A glutamate on a loop of the cytidine deaminase from Thermodesulfobacteriota stands out at this binding site, because the starting nanobody gathers much of its CDR2 around it. All structures and binding effects described here are computed, and none has been measured in an experiment.

Target sequence: MLKFKEKAVNEKQLHLLSKAKDAALNSYSPYSKFRVGAAVLANDKIYLGANIENASLGLSICAERVALSNAIFNKAKDIEGIAVFCIDAKKIDSKTFFIQSLPCGACRQWISELAPNAWIVTNGSENPLSLKDLLPNAFNFNPD

Starting nanobody: EVQLVESGGGLVQAGGSLRLSCVASGIDISGYTMAWYRQPPGNERDWVATISRSSIRYADSVKGRFTVSRDNAKNTLYLQMNSLEPEDTATYYCWDFGDAIWGQGTLVTVSS

Predicted structure:
């Protein structure tokens, strides 16, 4: 069972979540019709992404990875936070909504590499999450 | 279009009570996590309370004095505020996690 921090989502995190919502409108998702937006906060700047699907489904890129790629390309350092917004997540079952709003496993690994200390907020979670909440024993090639 | 409208704010003396309402349209609030936040003059918005399908949580500063509830038939979220203190003076907002939207806010002023 995932453990949530007792701390509530604060205004900065809610603002970033709103930016992720806006980004979701830029999704290319003709196959699943599941639009996702992401926003990465670093150095007081926000880097956006949305999912980009491919007919060869294994080539699809999640919103989080697009946003992280945007941030890294722009030389962002000390990524503070990540927001994920799933516009099309099912809203009739809170358990399904929560699960559908979480980063996928590939995205969790990318976060563990590029932003291990970032807080994570989604439109399906009432509390901020950490990478440890989502991927407690992440692969690390050089653990030092 | 999802819309949230807060009401019920006003001027009240310390020790008094108010009930705030947040009427939602375009969504069914029974399926969403909803929250109350407040913005004291000159400050950021602070968390007050969250209600989900499985839990209700409160900020330490309001526990025992404030109660969140919702009426699914009226699609309305409530905040019952008792034993009000001057420090509770703020604009109160409801927030919808599912759609990432705020209401317009309702001002609560607590006089000493």

Numbering runs sequentially along each chain and follows no antibody scheme. The glutamate is target E126, contacted by binder T50, S52 and R57. Nearby, target V9, L14, L17 and F85 offer a nonpolar surface to CDR3 and the framework. Each mutant is made from, and compared with, the best design so far, called the working design.

## Mutant 1: Y32->H

With Y32->H in CDR1, the nanobody is predicted to bind better. Tyrosine rests against target K91, and the smaller histidine ring does too. Elsewhere, binder D99 loses its salt bridge to K91, and binder G98 its backbone hydrogen bond to target N123. These contacts do not explain the gain. H32 enters the working design.

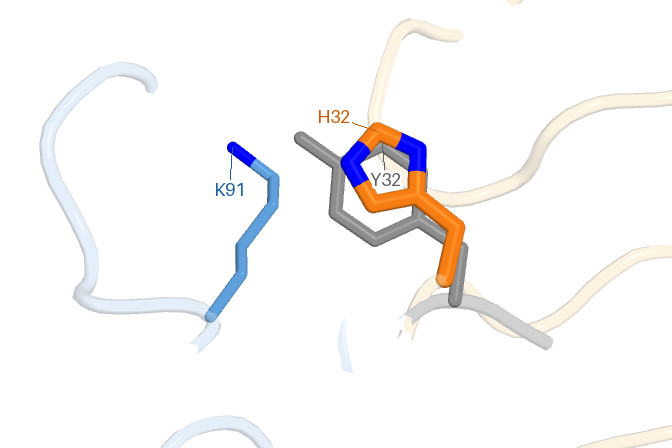
Y32->H beside target K91, with the old side chain in gray, the new one in orange and target residues in blue. Throughout, dashed lines are the polar contacts of just the one model drawn; a bond that most other predictions lack is treated as absent in the text.

## Mutant 2: G98->L

Making G98->L in CDR3 would leave predicted binding about the same. Glycine only grazes target F85, K91 and N123, whereas leucine lies against target A89 and F97 and makes a backbone hydrogen bond to N123. Binder S52, however, loses its hydrogen bond to target E126, so gains and losses may cancel. The working design keeps glycine.

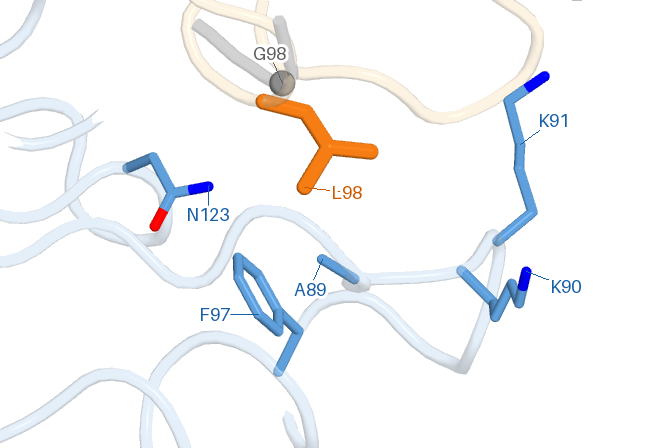
G98->L with target A89, K90, K91, F97 and N123.

## Mutant 3: A100->E

A100->E in CDR3 gives a far worse binder in the prediction. Alanine's methyl group sits against target K21 and F85, while the glutamate mutant cannot be placed reliably on the target. A nearby lysine might seem to invite an acid, but the long, charged side chain probably lacks room here. Alanine stays.

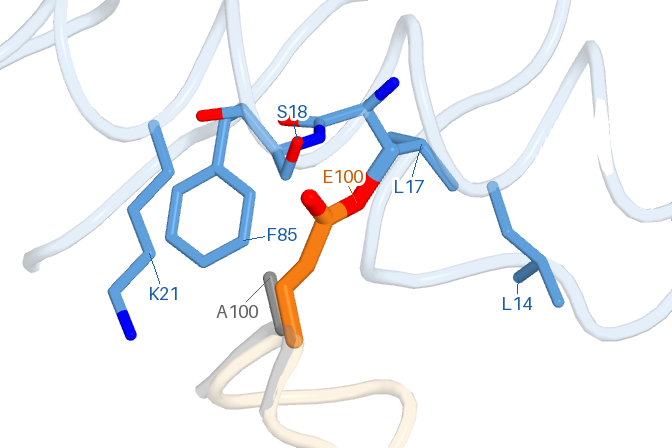
A100->E with target L14, L17, S18, K21 and F85.

## Mutant 4: S52->Y

If S52->Y is made in CDR2, binding is expected to be poorer. Serine touches target E126 and hydrogen-bonds to it. Tyrosine still touches E126 but bonds to the backbone of target S94 instead, and binder T50 and S55 lose their contacts with the glutamate. The bulky ring may disrupt a cluster of small hydroxyl side chains well suited to a carboxylate. Serine is retained.

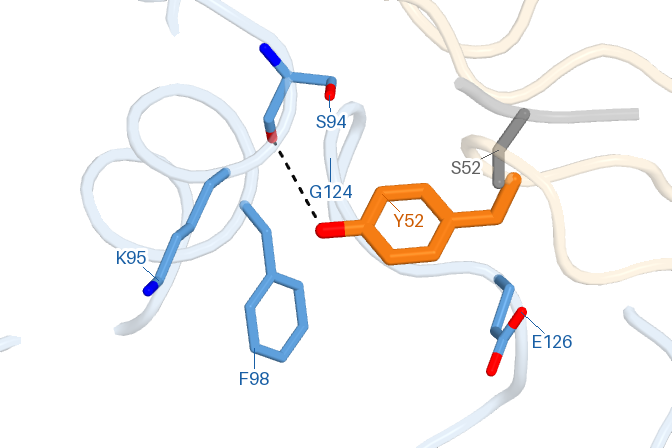
S52->Y with target S94, K95, F98, G124 and E126.

## Mutant 5: F97->L

With F97->L in CDR3, the nanobody is modelled as binding worse. Phenylalanine covers target V9 and L14, but leucine turns to target N123, S125 and E126. Other contacts shift both ways: binder G98 regains its bond to N123, for example, while binder R45 loses its salt bridge to target E11. Leucine is hydrophobic, yet it apparently cannot replace a broad ring on the nonpolar patch. The mutation is dropped.

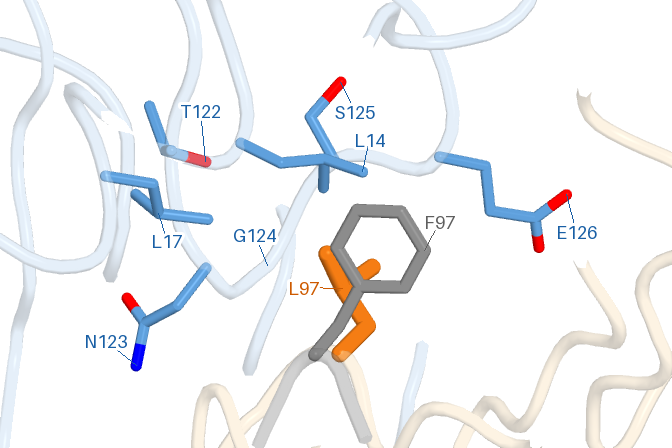
F97->L with target L14, L17 and the stretch from T122 to E126.

## Mutant 6: F97->G

F97->G would severely compromise predicted binding. It removes the ring that meets target V9 and L14, and no dependable bound arrangement emerges. Lost hydrophobic burial is a likely cause, perhaps compounded by the flexibility glycine gives a loop. The working design keeps phenylalanine.

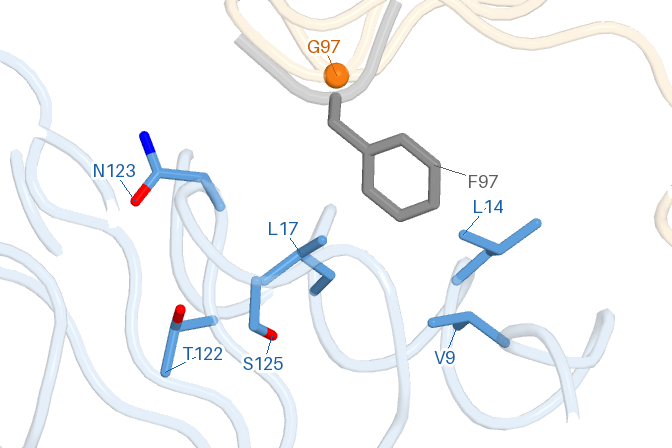
F97->G with target V9, L14, L17, T122, N123 and S125.

## Mutant 7: T33->I

T33->I in CDR1 yields a better predicted binder. Threonine scarcely reaches target E126, whereas isoleucine lies along target G124, S125 and E126. Even a polar loop offers backbone and side-chain carbons for packing, and the larger nonpolar residue probably fits them more closely. The gain comes despite binder H32 losing contact with target K91. I33 joins H32 in the working design.

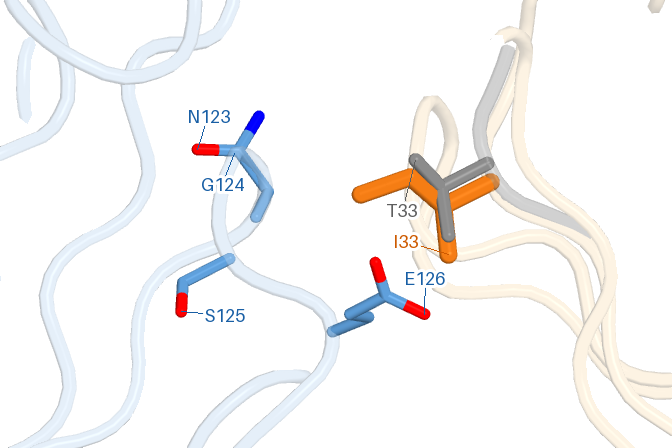
T33->I with target N123, G124, S125 and E126.

## Mutant 8: G98->L

If G98->L is made with I33 now present, computed binding is comparable to that of the working design. Glycine's faint contacts give way to packing against target F97 and a backbone hydrogen bond to target N123. Meanwhile, the binder's own F97 trades target L17 for E126, and binder R57 loses its bond to the backbone of target K7. Local gains again seem offset elsewhere, and glycine remains.

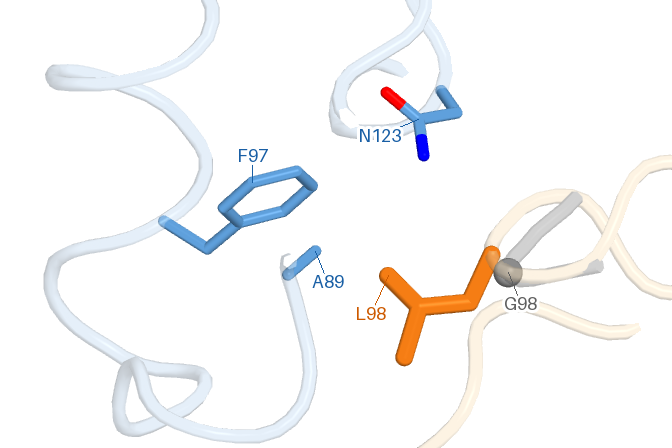
G98->L with target A89, F97 and N123.

## Mutant 9: F97->W

With F97->W in place, the nanobody is predicted to bind about as well as before. Tryptophan keeps phenylalanine's contacts with target V9, L14 and L17 and extends to S125 and E126. Binder I33 loses its packing on target G124 and E126, and binder R57 its bond to the E126 backbone. The larger ring may simply take over surface its neighbors already used. It is not carried forward.

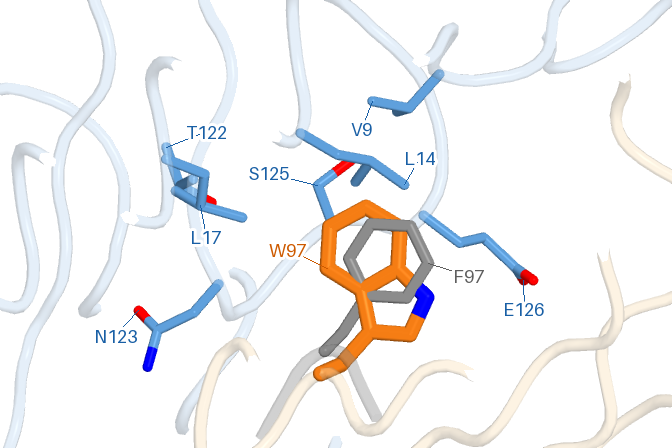
F97->W with target V9, L14, L17, S125 and E126.

## Mutant 10: A100->D

A100->D would greatly weaken modelled binding. Alanine nestles against target K21 and F85, but the aspartate mutant has no trustworthy placement from which to read contacts. Shortening the acid relative to glutamate brings no rescue, which suggests that even this much bulk, or the cost of burying a charge, is too great. Alanine is kept.

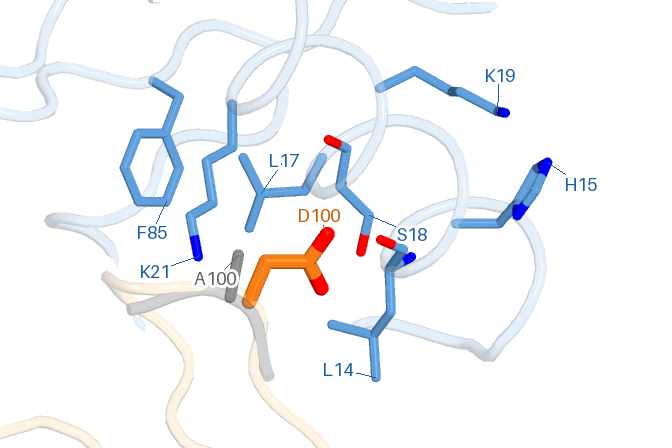
A100->D laid onto the working design's pose, with target L14, L17, S18, K21 and F85.

## Mutant 11: I33->S

I33->S makes a worse binder by computation. Serine hydrogen-bonds to target E126 and still touches it, but gives up isoleucine's contacts with target G124 and S125. Among other shifts, binder S55 loses its hydrogen bond to E126 and binder R57 its salt bridge. A new bond to an already well-served carboxylate seems a poor exchange for packing along the loop. Isoleucine stays.

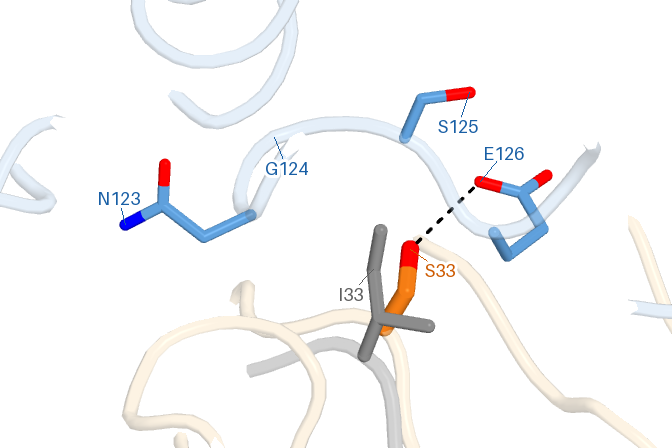
I33->S with target N123, G124, S125 and E126.

## Mutant 12: I101->Y

If I101->Y is made in CDR3, poorer binding is expected. Isoleucine only brushes target K21, and tyrosine finds no lasting target contact. Binder R57 also loses its bond to the backbone of target K7, but the local contacts do not explain the decline. The working design is unchanged.

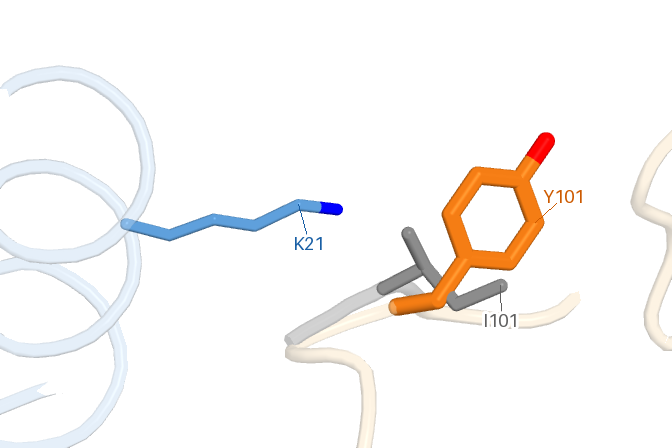
I101->Y with target K21.

## Mutant 13: F97->Y

With F97->Y in place, predicted binding is about the same. Tyrosine meets target V9, L14 and L17 just as phenylalanine does, and its hydroxyl adds no new interaction with the target. Together with the leucine, glycine and tryptophan mutants, this points to the aromatic ring as the useful feature. Phenylalanine remains.

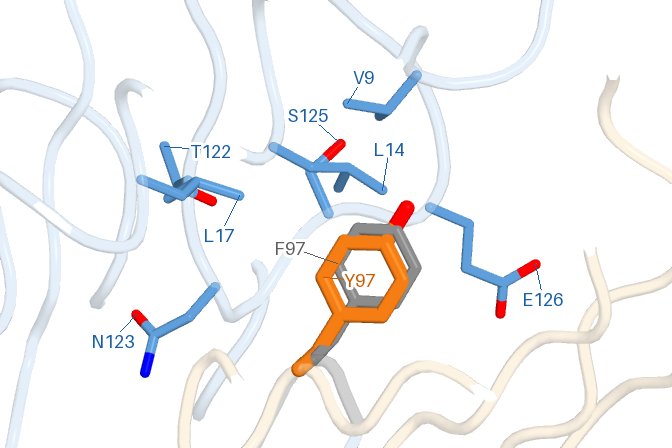
F97->Y with target V9, L14, L17, T122, N123, S125 and E126.

## Mutant 14: R53->D

R53->D in CDR2 would improve computed binding. Arginine hardly touches target S94, while aspartate settles against it and hydrogen-bonds to both its backbone and its side chain. A short carboxylate can accept bonds from a serine's amide and hydroxyl together, which probably explains the gain even with acidic target D93 next door. D53 joins H32 and I33 in the working design.

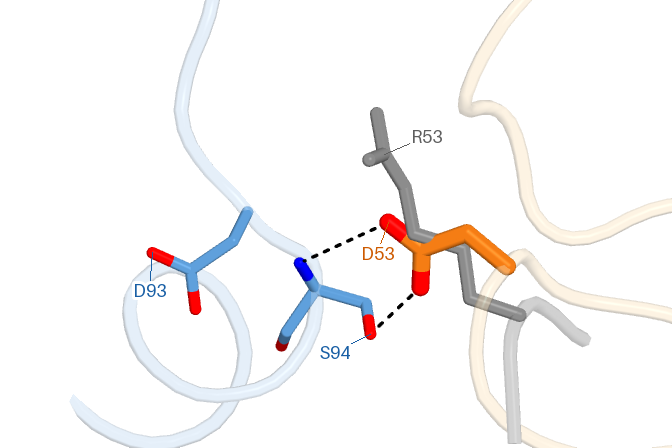
R53->D with target D93 and S94.

## Mutant 15: A100->I

A100->I produces a much worse predicted binder. Isoleucine touches target L17, S18 and N123 as well as K21 and F85, but alanine's backbone hydrogen bond to S18 disappears. Binder F97 also leaves target L17, and binder D53 comes close to the like charge of target D93. The extra contacts may reflect crowding. Since a nonpolar residue fares badly, as both acids do, size is the simplest shared explanation. Alanine stays.

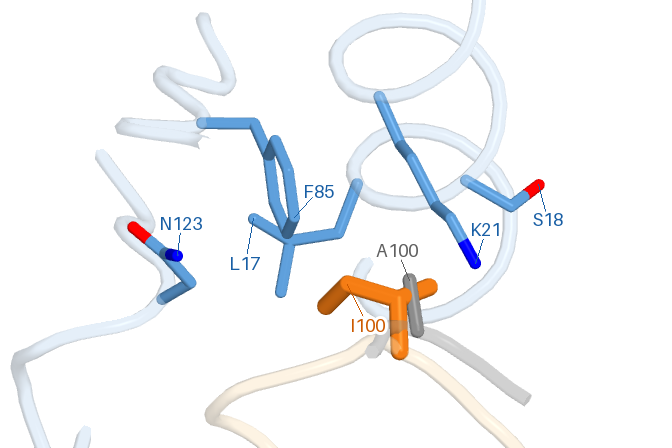
A100->I with target L17, S18, K21, F85 and N123.

## Mutant 16: R57->I

If R57->I is made in CDR2, binding is expected to weaken. Arginine forms a salt bridge with target E126 and hydrogen-bonds to target N127 and the backbones of K7 and E126. Isoleucine merely skims E126 and N127. Binder D60 no longer sits close to the like-charged target E6, but that relief apparently cannot replace arginine's reach, charge and hydrogen bonds. Arginine is retained.

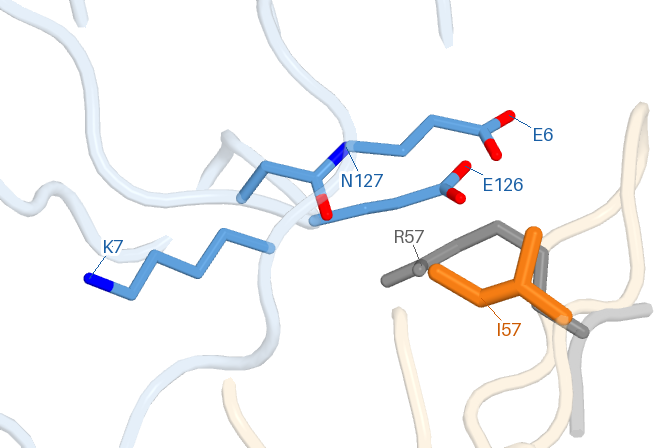
R57->I with target E6, K7, E126 and N127.

## The resulting design

The best design overall carries Y32->H, T33->I and R53->D. It is predicted to bind far better than the starting nanobody, and its interface is modelled with confidence.

Final sequence: EVQLVESGGGLVQAGGSLRLSCVASGIDISGHIMAWYRQPPGNERDWVATISDSSIRYADSVKGRFTVSRDNAKNTLYLQMNSLEPEDTATYYCWDFGDAIWGQGTLVTVSS

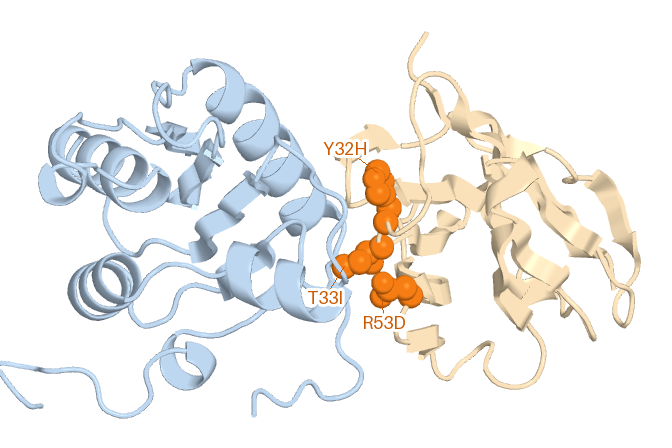
The whole final complex, with the target in pale blue, the binder in pale orange and the side chains of H32, I33 and D53 as orange spheres.

## What this target wants

On the nonpolar patch of target V9, L14 and L17, the predictions favor an aromatic ring at binder position 97, with phenylalanine, tyrosine and tryptophan about equal. Binder Y37, W95 and W102 also cover L14, and binder R45 pairs with target E11, though these positions are not varied here. Against target K21 and F85, binder position 100 is best left as a small alanine.

Around target E126, the predictions favor a binder with isoleucine at 33 to pack along the loop, a small hydrogen-bonding serine at 52 and arginine at 57 for the salt bridge. Aspartate at 53 suits target S94, and histidine is preferred to tyrosine at 32 for reasons the contacts leave unclear. Leucine at 98 offers no net benefit.

The predictions argue most strongly against larger or acidic side chains at binder position 100 and glycine at 97. They also disfavor leucine at 97, tyrosine at 52 or 101, serine at 33 and isoleucine at 57. They favor added contacts that leave the aromatic packing and the network around target E126 intact.